Reading a minibinder interface on SecB

The starting design was a helical minibinder of 70 residues, modelled against the protein export chaperone SecB from Mucilaginibacter. Every structure and binding change described here came from computation, and none from experiment.

Target sequence: MGVTNQPRLNFVGVDISSIHVEVQNQYTNAEIKHSILPKIILPKNLPDNFKVVMDVHIESEGYFNIKTIISGLFILNMEMEDKHRDTFMHLNAPAILFPYVRSFISTLTSNLGSSMGTIIIPPQVFKGEIEVIIESPQIED

Starting design: SRIERAANRAKREVADAVEDGDYDKALELQIDFGEEFRDDPNFFFYAGAIYKVYAAQQREVEERERRRNQ

The binder met the target with its second and third helices. From helix 2, Tyr23 lay against target Pro7, Asp24 formed a salt bridge with Arg8, and Leu27 reached Leu9, Leu76, Met80 and Phe88. Gln30, Ile31 and Glu35 followed the helical target surface from His84 to Asn92, while Arg38, in the next loop, rested on Leu91. From helix 3, Phe43 and Phe44 covered target Leu91, Pro94, Ala95, Phe98 and Phe126, and Tyr51 and Tyr54 met the strand containing Leu9. Each trial was made on the best design so far, called the parent.

Trial 1 was K52R, for which the model expected binding to rise. Lys52, on helix 3, had no stable contact with the target, and Arg52 only grazed target Pro99. Arginine reaches farther and offers more hydrogen-bond donors, but so faint a contact did not explain the gain. K52R was carried forward.

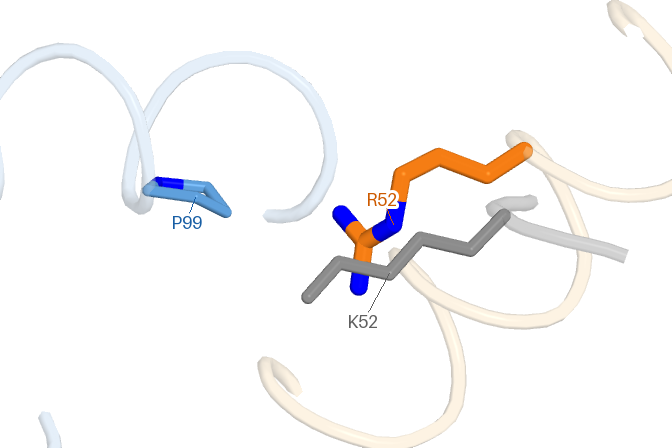
K52R near target Pro99, with the old side chain gray, the new one orange and target residues blue. Only one of the repeated predictions is pictured each time, with dashes for its possible hydrogen bonds; the text counts only contacts that most of the models share.

Trial 2 was Y23W, probably a weaker binder than the parent. The tryptophan on helix 2 kept the tyrosine's contact with target Pro7, also lay against Asn5, and hydrogen-bonded to its backbone. The contacts did not account for the loss, a reminder that more contact need not mean better binding. Tyr23 stayed.

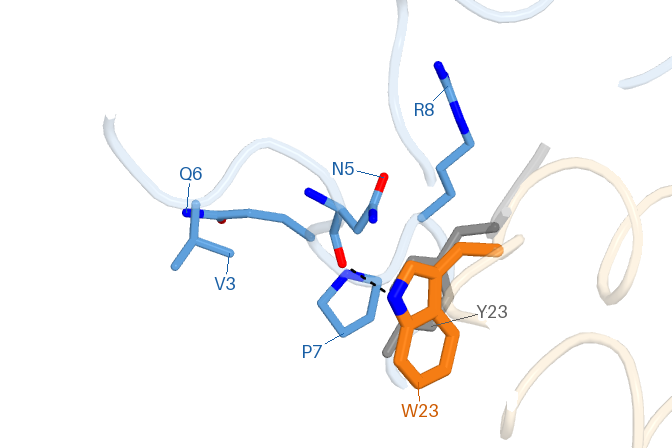
Y23W beside target Asn5, Gln6, Pro7 and Arg8.

Trial 3 was F45D, which seemed in the model to bind more strongly than the parent. Phe45, on helix 3, had made no lasting target contact, whereas Asp45 formed a salt bridge with target Arg102. The gain plausibly came from replacing an unused hydrophobic ring with a complementary charge. F45D joined K52R in the parent.

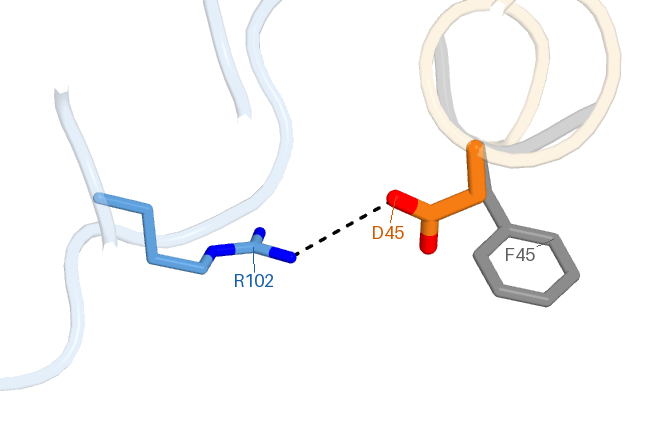
F45D with target Arg102.

Trial 4 was E35L, and predicted binding persisted essentially unchanged. Glu35, on helix 2, had both touched target Thr87 and hydrogen-bonded to it, while leucine could keep only the touch. That bond was apparently worth little, as is common where water competes for the same groups. The substitution was not kept.

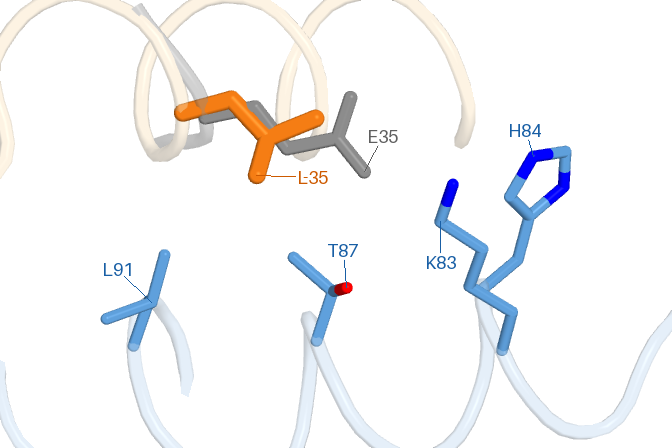
E35L near target Lys83, His84, Thr87 and Leu91.

Trial 5 was Y54L, with which the binder's modelled hold loosened. Leucine on helix 3 still met target Leu9 but could not reproduce the tyrosine's hydrogen bond to its backbone. Binder Ile31 also lost target Phe88, and binder Leu27 traded Leu76 for Met78. Hydrophobicity alone seemed a poor replacement for a long ring with a polar tip, and Tyr54 stayed.

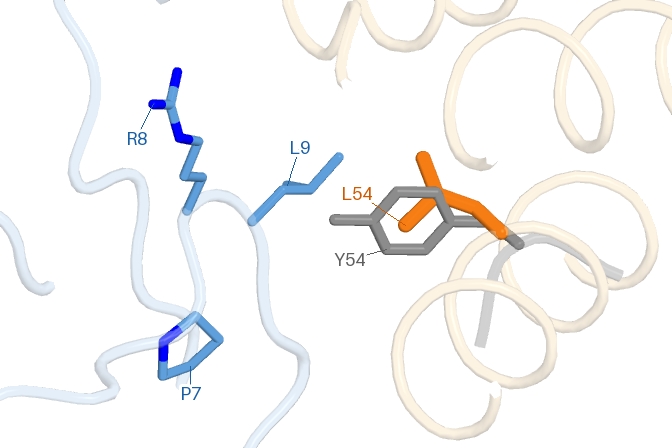
Y54L beside target Pro7, Arg8 and Leu9.

Trial 6 was D20R+Y23D+L27K, and once these were introduced the predicted interaction weakened greatly. Position 20, on helix 1, made no regular target contact in either form. Asp23 touched target Arg8, where the tyrosine had covered Asn5, Gln6 and Pro7. Lys27 retained Met80 but lost Leu9, Leu76 and Phe88. A charge in that hydrophobic cluster was a likely cost, although the trial could not separate the substitutions. All were dropped.

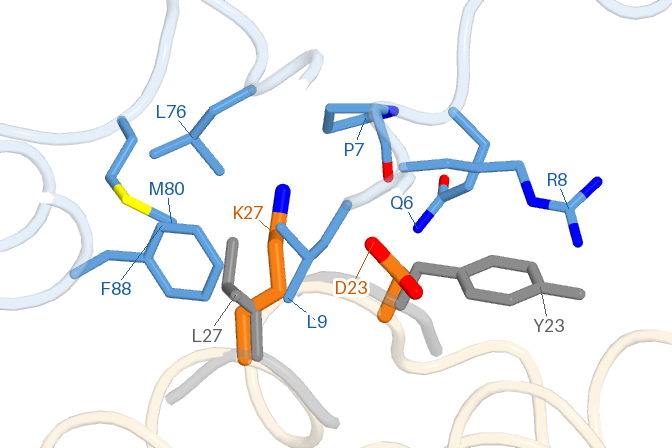
L27K and Y23D among target Pro7, Arg8, Leu9, Leu76, Met80 and Phe88.

Trial 7 was R38K, for which the model expected binding to hold. Both side chains reached from the binder's loop to target Leu91. Each has a nonpolar stem beneath its charge, which may have been all this contact needed. The parent kept Arg38.

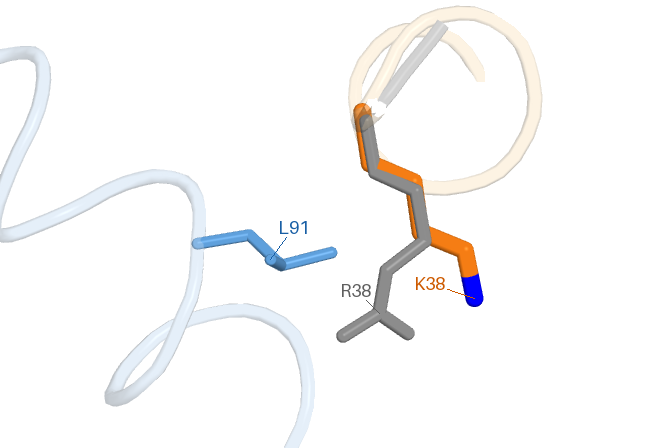
R38K next to target Leu91.

Trial 8 was D24Y, probably about as good a binder as the parent. Tyrosine on helix 2 gave up the aspartate's salt bridge with target Arg8 and lay against Pro7 and Met78. Either the bridge contributed little or the new nonpolar contacts made up for it. The substitution was not adopted.

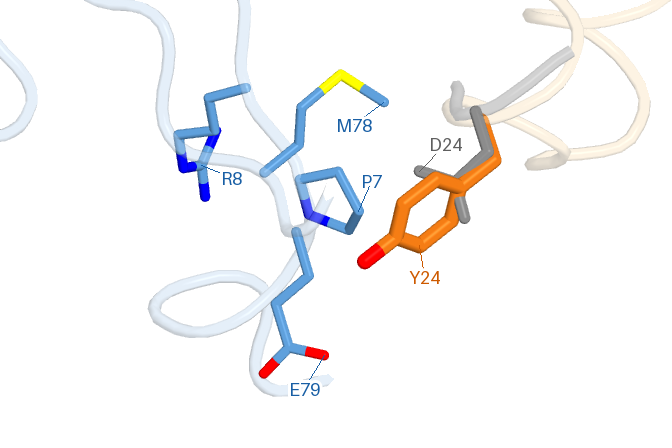
D24Y near target Pro7, Arg8, Met78 and Glu79.

Trial 9 was Q30M, which seemed in the model to bind more strongly than the parent. Position 30, on helix 2, kept its backbone hydrogen bond to target Asn92, and the methionine added contact with Phe88. A slender, flexible, nonpolar chain probably suited that aromatic neighbor better than an amide did. Q30M was carried forward with K52R and F45D.

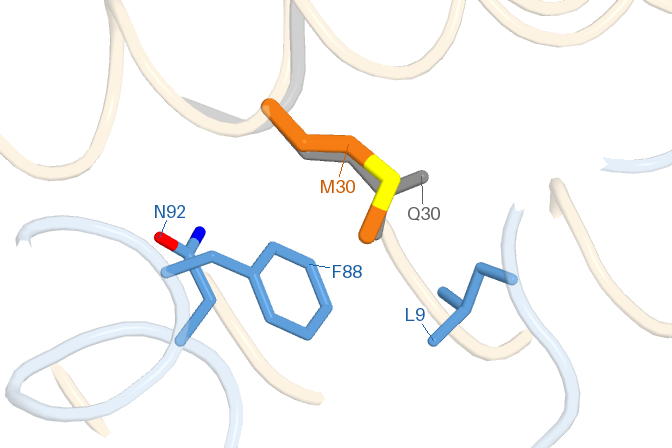
Q30M among target Leu9, Phe88 and Asn92.

Trial 10 was F44A, and predicted binding deteriorated. Phe44, on helix 3, had spanned target Pro94, Ala95, Phe98, Gln124 and Phe126, of which alanine reached only Ala95 and Phe98. Elsewhere, binder Tyr51 and Tyr54 gained hydrogen bonds to the target backbone, while binder Leu27 lost Leu9 and Met30 lost Phe88. A methyl group presumably left too much of this broad patch uncovered, and Phe44 stayed.

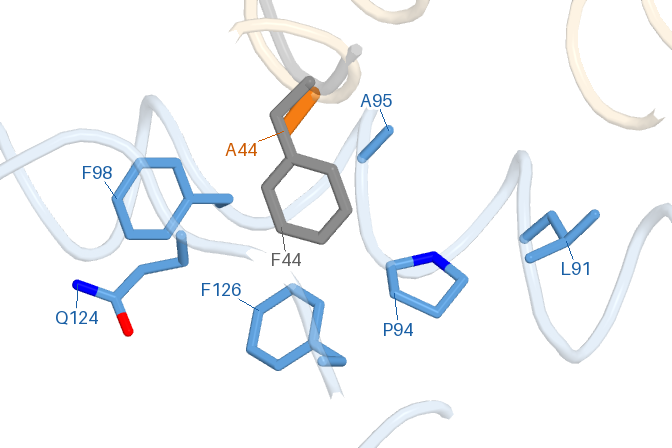
F44A facing target Pro94, Ala95, Phe98, Gln124 and Phe126.

Trial 11 was Y51I, with which the modelled hold loosened sharply. Tyr51, on helix 3, had joined target Leu9 and Phe11 on the strand to Ile96 on a helix. Isoleucine touched Asn92 and Ile96 but no longer reached the strand, and binder Leu27 and Met30 lost Leu9 and Phe88, respectively. The shorter, branched chain seemed unable to bridge the site, so Tyr51 was retained.

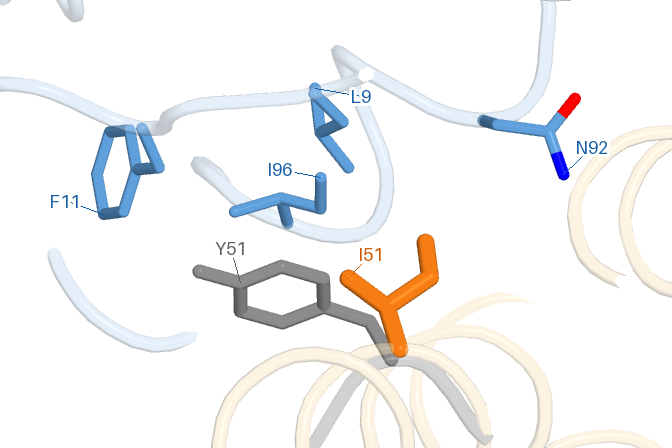
Y51I among target Leu9, Phe11, Asn92 and Ile96.

Trial 12 was R38Y, and once it was introduced the predicted interaction remained much the same. Tyrosine rested on target Leu91, as arginine and lysine had, although a few contacts elsewhere lapsed, including the bond from binder Glu35 to Thr87. This loop position apparently needed neither a positive charge nor one particular shape. Arg38 remained.

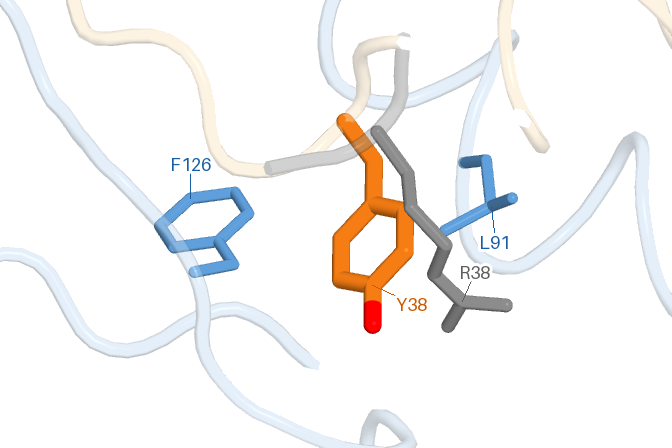
R38Y near target Leu91 and Phe126.

Trial 13 was E28Q+M30I+D40H, for which the model expected binding to fall steeply. On helix 2, Gln28 gained a hydrogen bond to target His84, and Ile30 kept the methionine's interactions while also touching Asn92. Loop position 40 only brushed target Val125, before and after. Binder Leu27 lost Phe88, perhaps because the branched isoleucine crowded that region, but no single substitution could be blamed. The set was discarded.

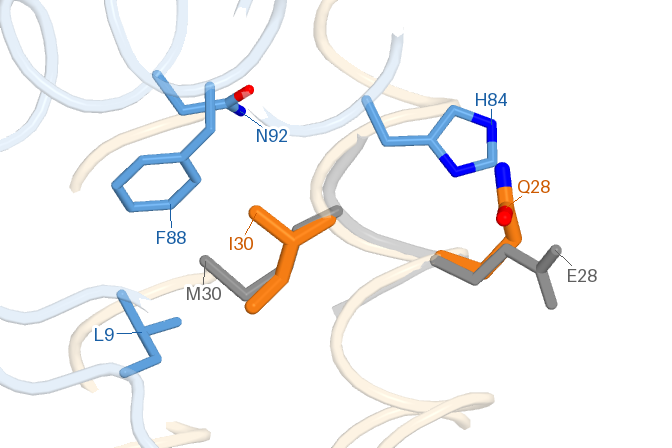
M30I and E28Q near target Leu9, His84, Phe88 and Asn92.

Trial 14 was I31N, probably a weaker binder than the parent. Ile31, on helix 2, had lain against target His84, Thr87 and Phe88. Asparagine still touched Thr87 and Phe88 and formed hydrogen bonds to Asn92 and the His84 backbone. Burying an amide means stripping away its water, and the new bonds may not have repaid that cost and the loss of hydrophobic surface. Ile31 stayed.

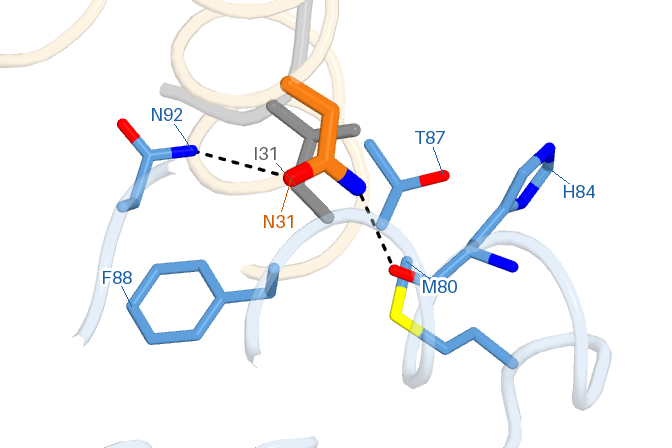
I31N among target Met80, His84, Thr87, Phe88 and Asn92.

Trial 15 was D24K+E35K+G48L, which seemed in the model to bind more strongly than the parent. Lys24 exchanged the Arg8 salt bridge for contact with target Pro7 and a backbone hydrogen bond to Gln6. Lys35 lost the bond to Thr87 and merely skimmed it and Leu91. On helix 3, where Gly48 had scarcely met target Ala95, leucine lay against Pro99 and Tyr100. The binder also shifted, bringing its Glu28 to His84, Phe43 to Ala95 and Phe44 from Pro94 to Pro99. Filling the space beside the glycine was a plausible benefit, but it was never tested alone. All three substitutions were carried forward.

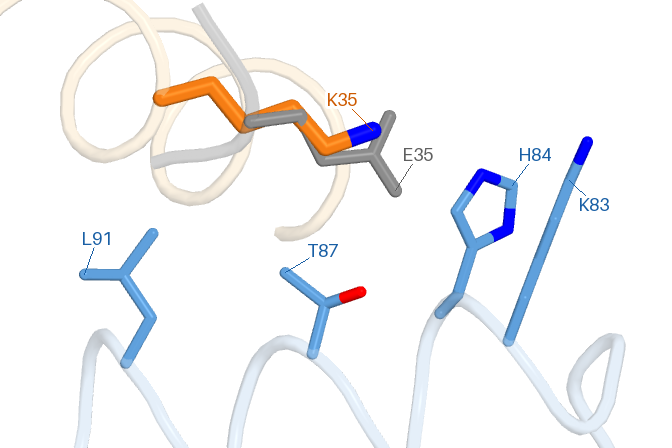
E35K near target Lys83, His84, Thr87 and Leu91.

Trial 16 was E28G, and predicted binding was about unchanged. Glycine removed the helix 2 side chain that had just reached target His84, and binder Ile31 lost Phe88. The His84 contact therefore appeared dispensable, though with no gain the parent kept Glu28.

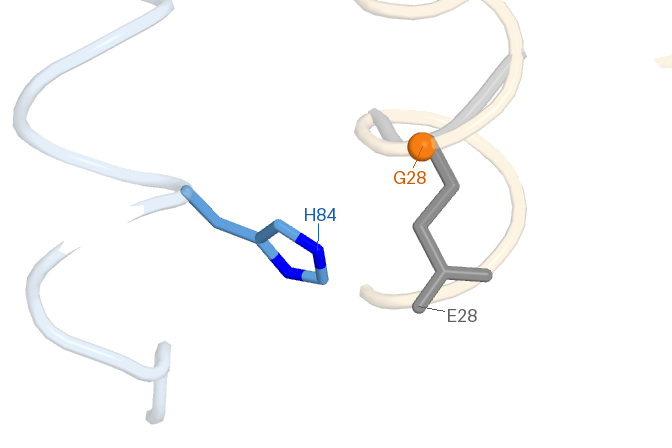
E28G beside target His84.

Trial 17 was M30W, with which the modelled hold loosened greatly. Tryptophan kept the methionine's contacts with target Leu9 and Phe88 and its backbone bond, and also pressed against Asn92 and Ile96. However, binder Leu27 lost Leu76 and Phe88, and binder Phe44 moved from Pro99 to Pro94. The rigid indole probably displaced its neighbors in a space that flexible methionine could fit. Met30 stayed.

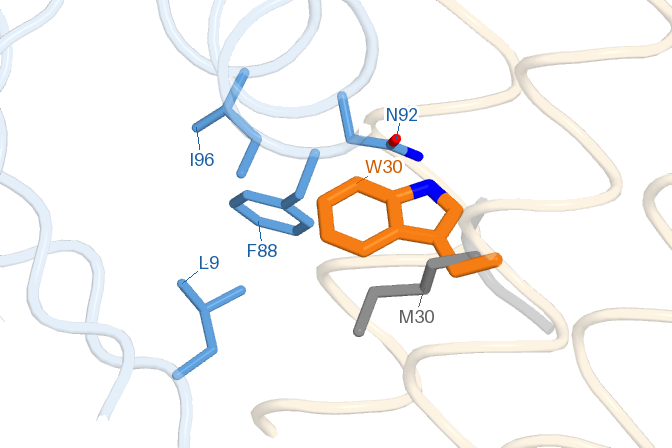
M30W among target Leu9, Phe88, Asn92 and Ile96.

Trial 18 was G34I+F44A+Y54S, and once these were introduced the predicted interaction weakened greatly. Ile34, on helix 2, just brushed target Ala95, as the glycine had Leu91. Ala44 kept only a trace of contact with Pro99, and Ser54 lost Leu9 altogether. The binder shifted, and its Leu27 and Ile31 shed hydrophobic contacts. The result agreed with the earlier single losses at positions 44 and 54, but left the effect of G34I unknown. None was kept.

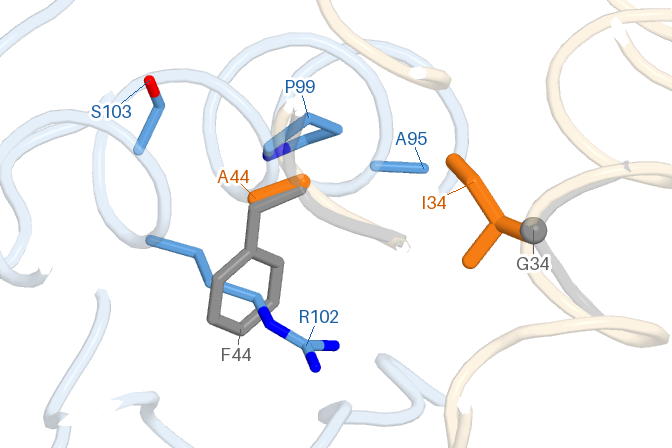
F44A and G34I near target Ala95, Pro99, Arg102 and Ser103, with the old binder laid onto the new pose.

The best design overall came from trial 15 and carried D24K+Q30M+E35K+F45D+G48L+K52R. It was predicted to bind far better than the start, with a confidently modelled interface in which binder Arg52 now hydrogen-bonded to target Tyr100.

Final design: SRIERAANRAKREVADAVEDGDYKKALELMIDFGKEFRDDPNFFDYALAIYRVYAAQQREVEERERRRNQ

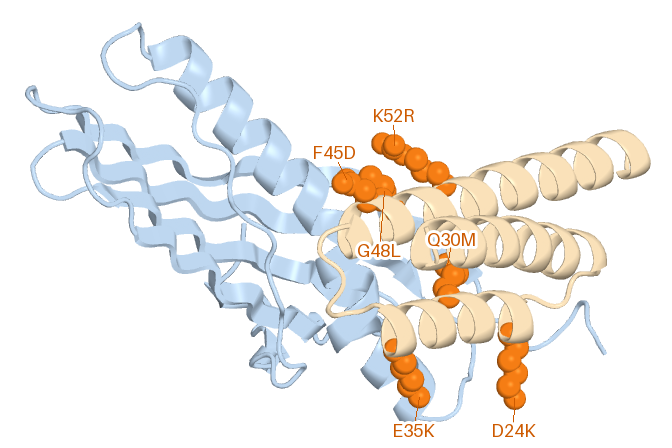
The final complex, with the target pale blue, the binder pale orange and side chains that differ from the start shown as orange spheres.

Taken together, the predictions favored well-fitted hydrophobic coverage. Around target Leu9 and Phe88, they favored flexible methionine at binder position 30, nonpolar isoleucine at 31 and, on evidence from a combined trial only, leucine at 27. Aromatic residues were preferred at 44, over target Ala95, Phe98 and Phe126, and at 51 and 54, where tyrosines offered both rings and hydrogen bonds to the target strand. Nearby, the model favored aspartate at 45 opposite target Arg102, arginine at 52 near Tyr100 and tyrosine at 23 beside Pro7. Leucine at 48 and lysines at 24 and 35 were supported only as a group, while positions 24, 28, 35 and 38 each tolerated a change of chemistry. The predictions argued against shrinking the aromatic anchors, placing tryptophan at 23 or 30, and putting polar groups into the hydrophobic center, even when they made new hydrogen bonds.